The target was an Immunity protein 30 domain-containing protein from Paenibacillus.

Target sequence: MKTDKEMLISVIYNDTSRDDEIDDAVMDLSKFDDDEVIQILMKVANNASFDHMIRASAGESLADIWLRRSIINYTQLGTLTEIALKEALAMIKSNRTDWYTTFSELFPMKVKEEPILR

Starting nanobody (VHH), numbered sequentially along the chain: QVQLQESGGGLVQPGGSLRLSCAASGFTISDYDMYWVRQAPEKGLEWVSTIDGSTGITYYKDSVKGRFTVSRDNAKNTLYLQMNSLKPEDAAQYYCARINENEETGGESIYRGQGTQVTVSS

Every gain, loss and neutral result reported here, like every structure, was a computational estimate and not a measurement.

Binding was modelled for D52G, in the binder's CDR2, and the change neither helped nor hurt appreciably. Asp52 had only grazed Asn73, a loop residue of the target, and Gly52 made no lasting contact. The short acidic side chain had apparently contributed little, so little was lost by removing it. The starting design remained the parent.

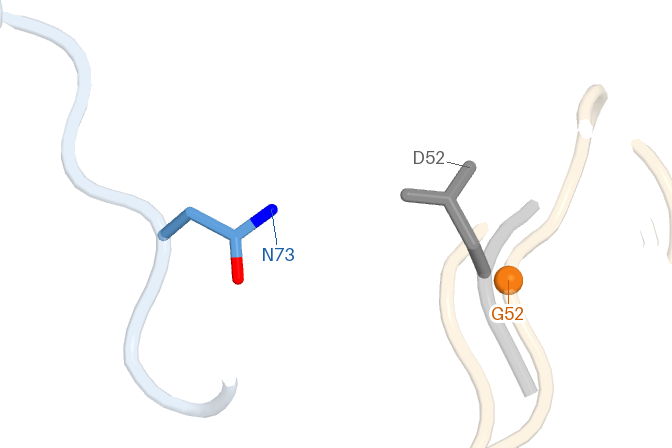
D52G beside target Asn73, with the old side chain in gray, the new residue in orange and the target's residues in blue. Dashes in these pictures mark polar contacts in a single prediction; the description keeps to bonds found in a majority of the models.

The E101W mutant's engagement with the target was predicted to fade. In the parent, Glu101 of CDR3 lay against Tyr74 on a target helix. Tryptophan can stack with a tyrosine, but this mutant could not be placed reliably on the target, so there was no evidence that the two rings met. The change was not kept.

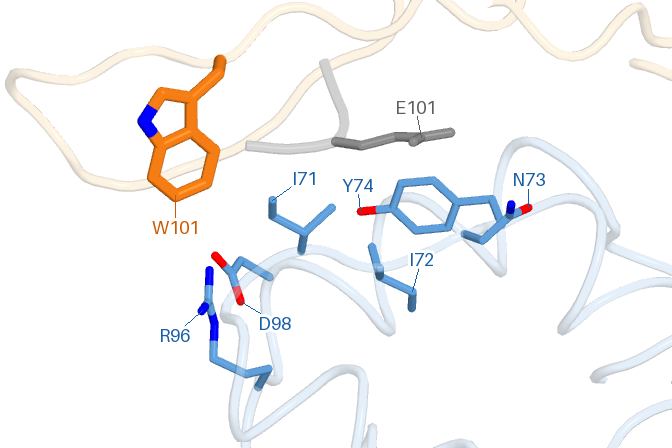
E101W laid onto the parent's pose, with target Ile71, Ile72, Asn73, Tyr74, Arg96 and Asp98.

For I99Y, also in CDR3, the computed interface was far worse than that of the parent. Ile99 had rested against both Tyr74 and Leu106 of the target, a nonpolar setting suited to a compact, branched side chain. The mutant had no dependable binding geometry. A longer, rigid ring with a polar tip may have been too much for that space, and Ile99 stayed.

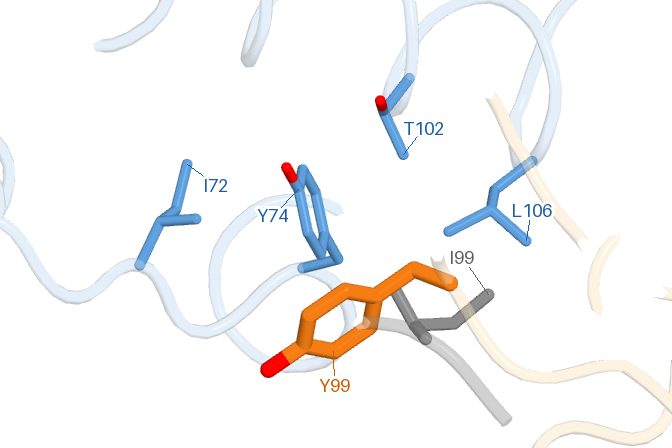
I99Y among target Ile72, Tyr74, Thr102 and Leu106.

The predicted outcome of E103Y was no real change in binding to the target. Glu103 of CDR3 had formed a salt bridge with Arg96 in a target loop. Tyr103 instead hydrogen-bonded to the target's Tyr74 and Thr102 and leaned on its Trp99. The new interactions seemed only to offset the lost charge pair, so touching more residues did not in itself make a better design. The parent kept Glu103.

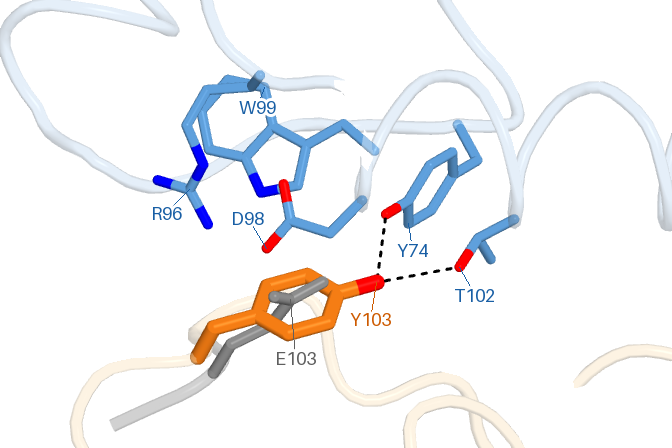
E103Y with target Tyr74, Arg96, Asp98, Trp99 and Thr102.

Binding was evaluated for Y35L, in CDR1, which was predicted to hurt it severely. The parent's Tyr35 hydrogen-bonded to both the side chain and the backbone of Thr75, on a target helix. Leucine offered neither a hydroxyl nor an aromatic ring, and no trustworthy pose emerged to show which loss mattered more. The change was dropped.

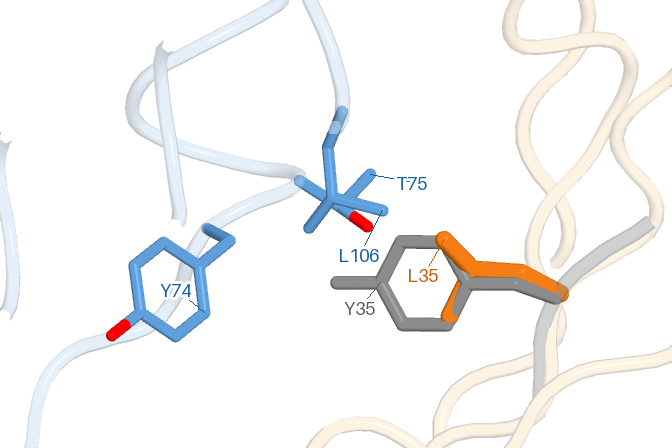
Y35L superimposed on the parent's pose, near target Tyr74, Thr75 and Leu106.

The T50L mutant's modelled hold on the target weakened sharply. Thr50, in CDR2, had both hydrogen-bonded to target Thr75 and sat snugly against it. With leucine there, the binder's placement became uncertain. The change removed a hydroxyl and added bulk at a close contact, and either could have accounted for the loss. Thr50 was retained.

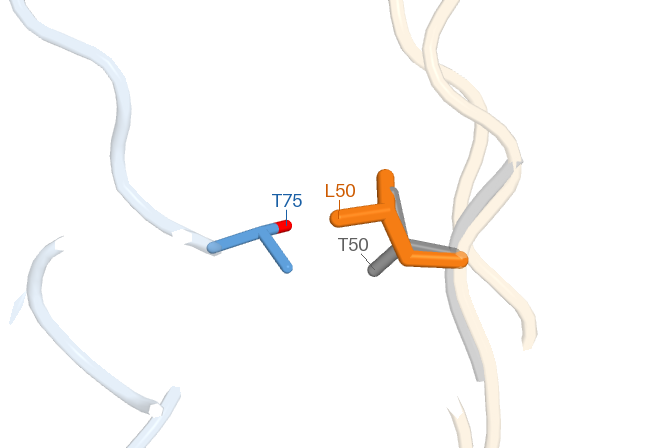
T50L laid onto the parent's pose, opposite target Thr75.

With Y35H, the predicted interface fell far below the parent's. Histidine is aromatic and can form hydrogen bonds, but its polar atoms sit closer to the main chain than the hydroxyl of tyrosine. It may have been too short to span the distance to target Thr75 as Tyr35 had, although no reliable complex was available to confirm this. The parent was unchanged.

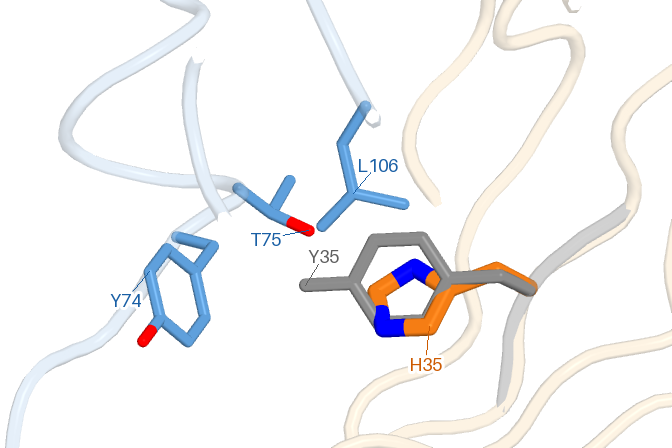
Y35H overlaid on the parent's pose, with target Tyr74, Thr75 and Leu106.

The outcome of E101V was a computed loss of binding. The contact between the binder's Glu101 and target Tyr74 gave way to a complex with no well-defined arrangement. A small hydrophobic residue and a large one had now both fared worse here, which suggested that this parent benefited from the flexibility or polarity of glutamate. Glu101 stayed.

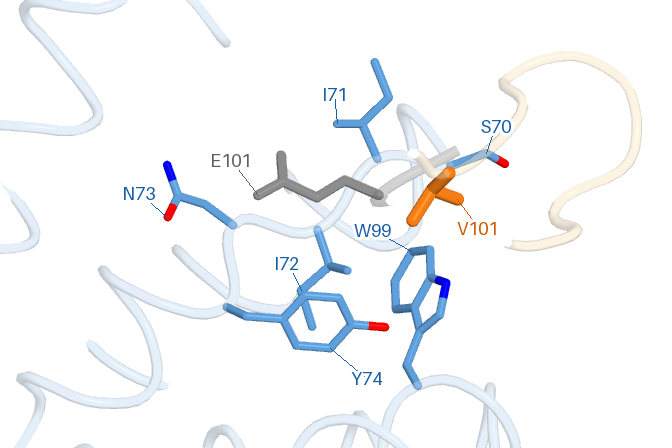
E101V with target Ser70, Ile71, Ile72, Asn73, Tyr74 and Trp99.

Binding was estimated for Y59L, in CDR2, and the change hurt it badly. Tyr59 had pressed against target Thr75, the residue also held by the binder's Tyr35 and Thr50. The leucine mutant did not settle into a credible pose. Hydrophobic character alone was apparently no substitute for the reach and flat face of tyrosine, and the change was set aside.

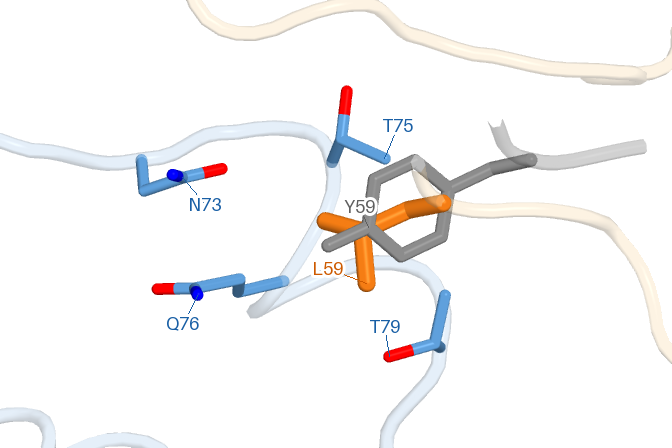
Y59L near target Asn73, Thr75, Gln76 and Thr79.

The Y35T mutant's engagement with the target was expected to fall steeply. Threonine preserved a hydroxyl at this binder position, but on a much shorter side chain that probably could not reach target Thr75 or fill the space left by the ring. That remained an inference, since the mutant's position on the target was unresolved. Tyr35 was kept.

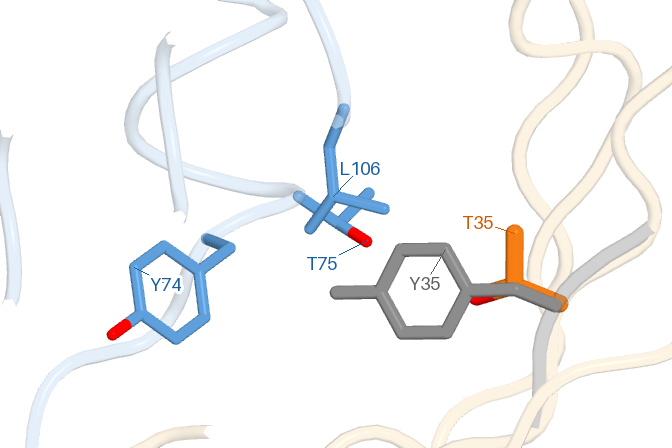
Y35T placed on the parent's pose, beside target Tyr74, Thr75 and Leu106.

The modelled interface for T50P was much poorer than that of the parent. Proline is close to threonine in size, but it lacks the hydroxyl that had bonded to target Thr75, and it can distort a strand's backbone. No convincing pose was obtained. Together with T50L, this pointed to a need for a small hydrogen-bonding residue at binder position 50, and threonine remained.

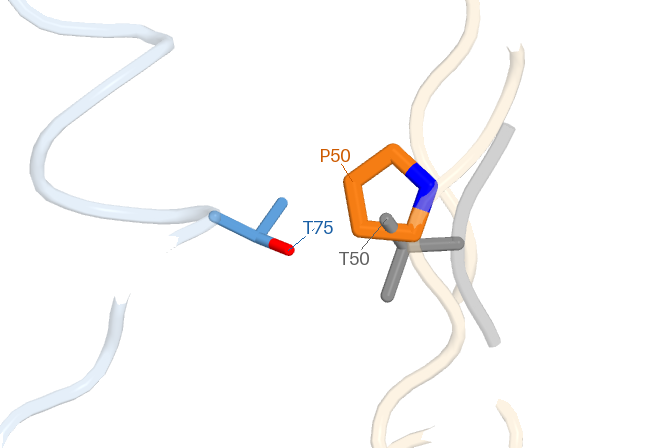
T50P superimposed on the parent's pose, with target Thr75.

The predicted result of Y35W was a loss of binding, though a smaller one than for the earlier changes at this position. The parent's hydrogen bonds from Tyr35 to target Thr75 had no identifiable replacement, because the mutant's placement was again unreliable. A large aromatic side chain may have preserved some of tyrosine's bulk and reach without matching its shape. The change was not carried forward.

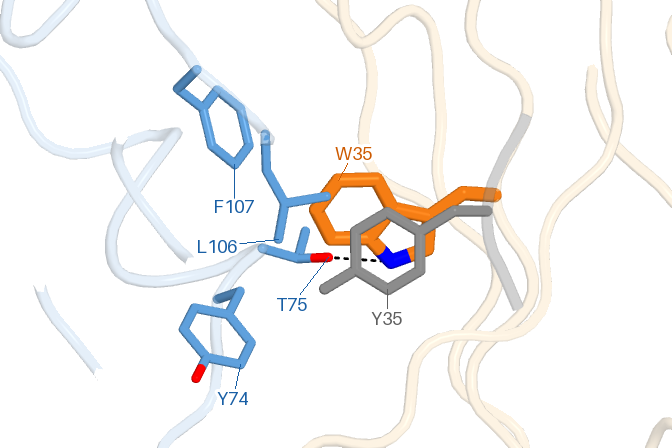
Y35W with target Tyr74, Thr75, Leu106 and Phe107.

Binding was computed for Y59N, which reduced it greatly. Asparagine removed the binder ring that had covered target Thr75, and the complex was left without a clear geometry. A polar replacement had thus done about as poorly as nonpolar leucine, consistent with a need for the broad aromatic surface that both lacked. The parent kept Tyr59.

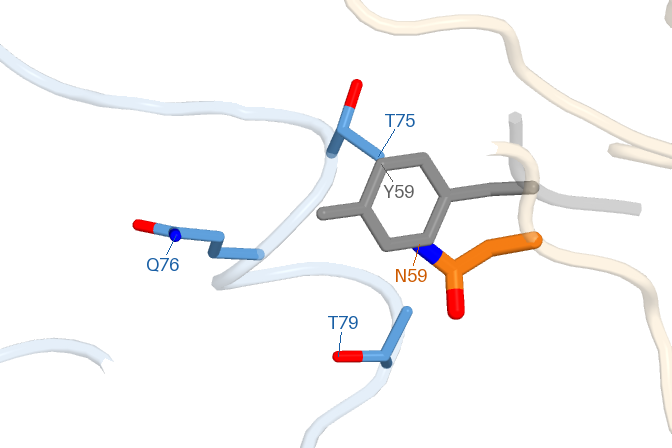
Y59N beside target Thr75, Gln76 and Thr79.

The G107K mutant's predicted engagement with the target intensified greatly. Neither Gly107 nor Lys107, in CDR3, made a persistent contact with the target, but the binder shifted its pose. Its Tyr35 gave up both hydrogen bonds to target Thr75 and came to rest on target Leu106, while its Glu101 lost contact with target Tyr74. The binder's Glu108 gained a hydrogen bond to that same Tyr74, and its Ile99 gained a contact with target Thr102.

Contacts at position 107 therefore did not explain the gain. One possibility was that replacing a very flexible glycine restricted CDR3 to shapes that presented neighbouring Glu108 more favorably. The shift also showed that a better design could do without the hydrogen bonds of Tyr35. The G107K mutant became the parent.

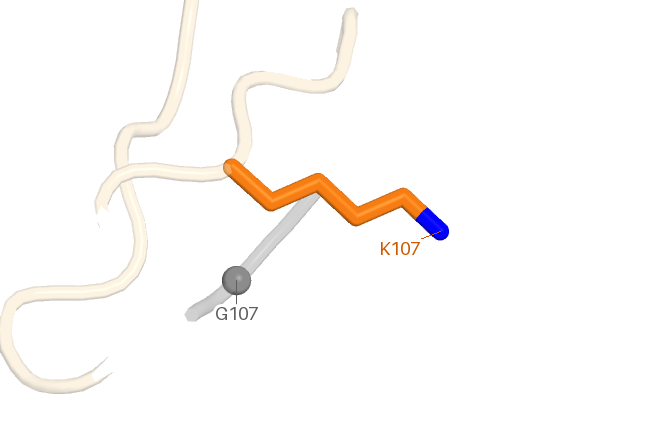
G107K with the old binder laid onto the new pose and no target residue near enough to be drawn.

On this parent, D52E gave a better computed interface. The binder's Asp52 had only brushed target Asn73, whereas Glu52 formed a hydrogen bond with it. One extra methylene probably brought the same carboxylate within reach of the asparagine amide. This also fitted the neutral result of D52G on the earlier parent, since neither glycine nor aspartate had made the bond. D52E was carried forward alongside G107K.

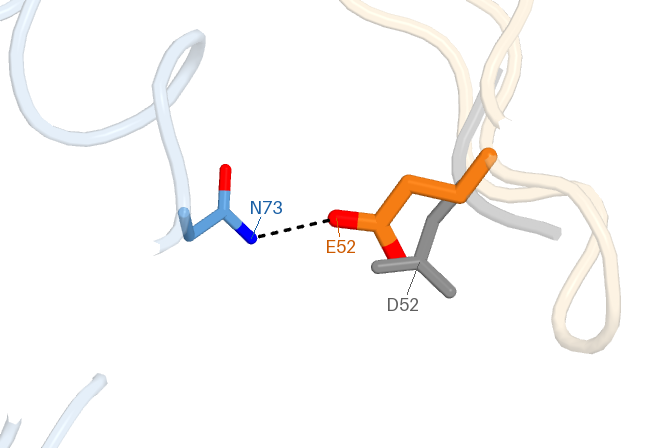
D52E opposite target Asn73.

The outcome of Y35S was a large loss of predicted binding. In the current parent, Tyr35 lay against target Leu106. Ser35 made only a glancing contact with target Thr75, and the binder adopted a different pose. Because the parent already lacked the hydrogen bonds from Tyr35 to Thr75, their loss could not be the cause. The size and fit of the ring offered a better account of all the changes at this position, including the milder loss with tryptophan. Tyr35 stayed.

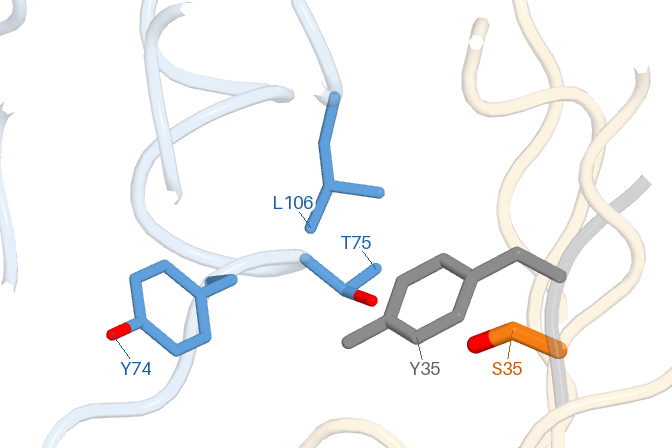
Y35S with target Tyr74, Thr75 and Leu106.

Binding was modelled for I110L, in CDR3, and the change helped it. Ile110, which had touched target Thr102 in the starting design, lay against the target's helical Glu105 and Leu106 in this parent, and Leu110 kept both partners. The differences appeared elsewhere. The binder's Lys107 now rested on target Asp98, and its Glu108 gained a backbone hydrogen bond with Asp98 and a hydrogen bond to target Trp99. Packing was lost between binder Trp47 and target Thr79, binder Tyr59 and target Gln76, and binder Ile99 and target Thr102. Moving the side chain's branch point outward may have let CDR3 settle more favorably along the helix. The change was kept.

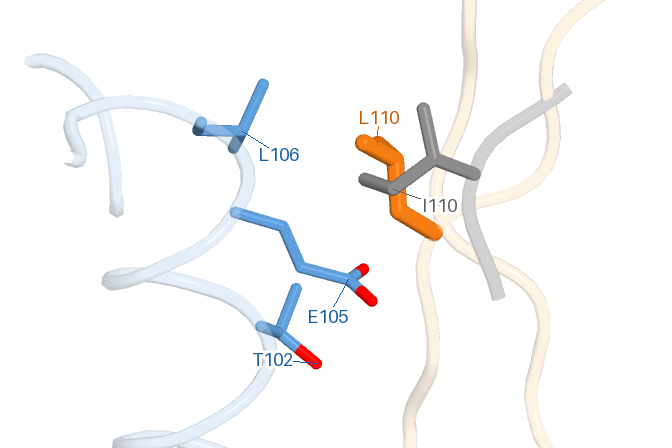
I110L beside target Thr102, Glu105 and Leu106.

The best design of the series combined G107K, D52E and I110L. It ranked far above the starting design, and its interface was predicted with confidence.

Final sequence: QVQLQESGGGLVQPGGSLRLSCAASGFTISDYDMYWVRQAPEKGLEWVSTIEGSTGITYYKDSVKGRFTVSRDNAKNTLYLQMNSLKPEDAAQYYCARINENEETGKESLYRGQGTQVTVSS

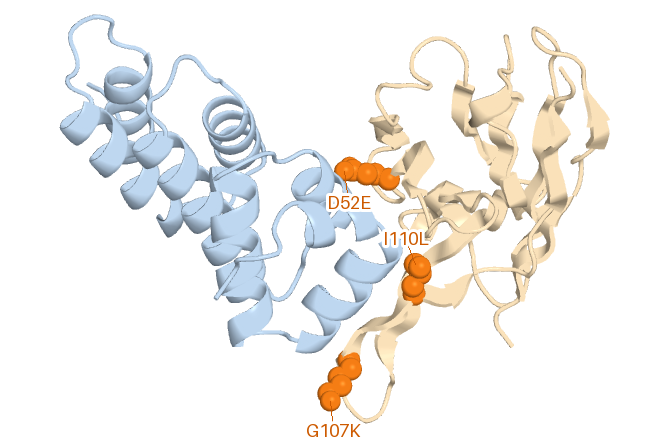
The whole final complex, with the target in pale blue, the binder in pale orange and the side chains from D52E, G107K and I110L as orange spheres.

Overall, the predictions favored a binder that enclosed target Thr75 with a small hydrogen-bonding residue, Thr50, and with aromatic side chains, Tyr59 and framework Trp47. Trp47 also touched target Phe107 but was never varied. They favored tyrosine at binder position 35 against target Leu106, a compact aliphatic Ile99 against target Tyr74, and a side chain at position 52 long enough to hydrogen-bond to target Asn73, as glutamate was. In CDR3 they preferred lysine to glycine at 107, and leucine to isoleucine at 110 against target Glu105 and Leu106. Between these, the binder's Glu108 formed hydrogen bonds with target Tyr74, Asp98, Trp99 and Thr102, though no mutant tested its contribution.

The changes to avoid, by these predictions, were smaller side chains at binder positions 35 and 59, leucine or proline at 50, and tyrosine at 99. Tryptophan at 35 and hydrophobic replacements at 101 were also disfavored, less severely, while position 103 accepted tyrosine without gain. Most of these limits were seen in the starting design, and only the need for Tyr35 was tested again after the pose had shifted.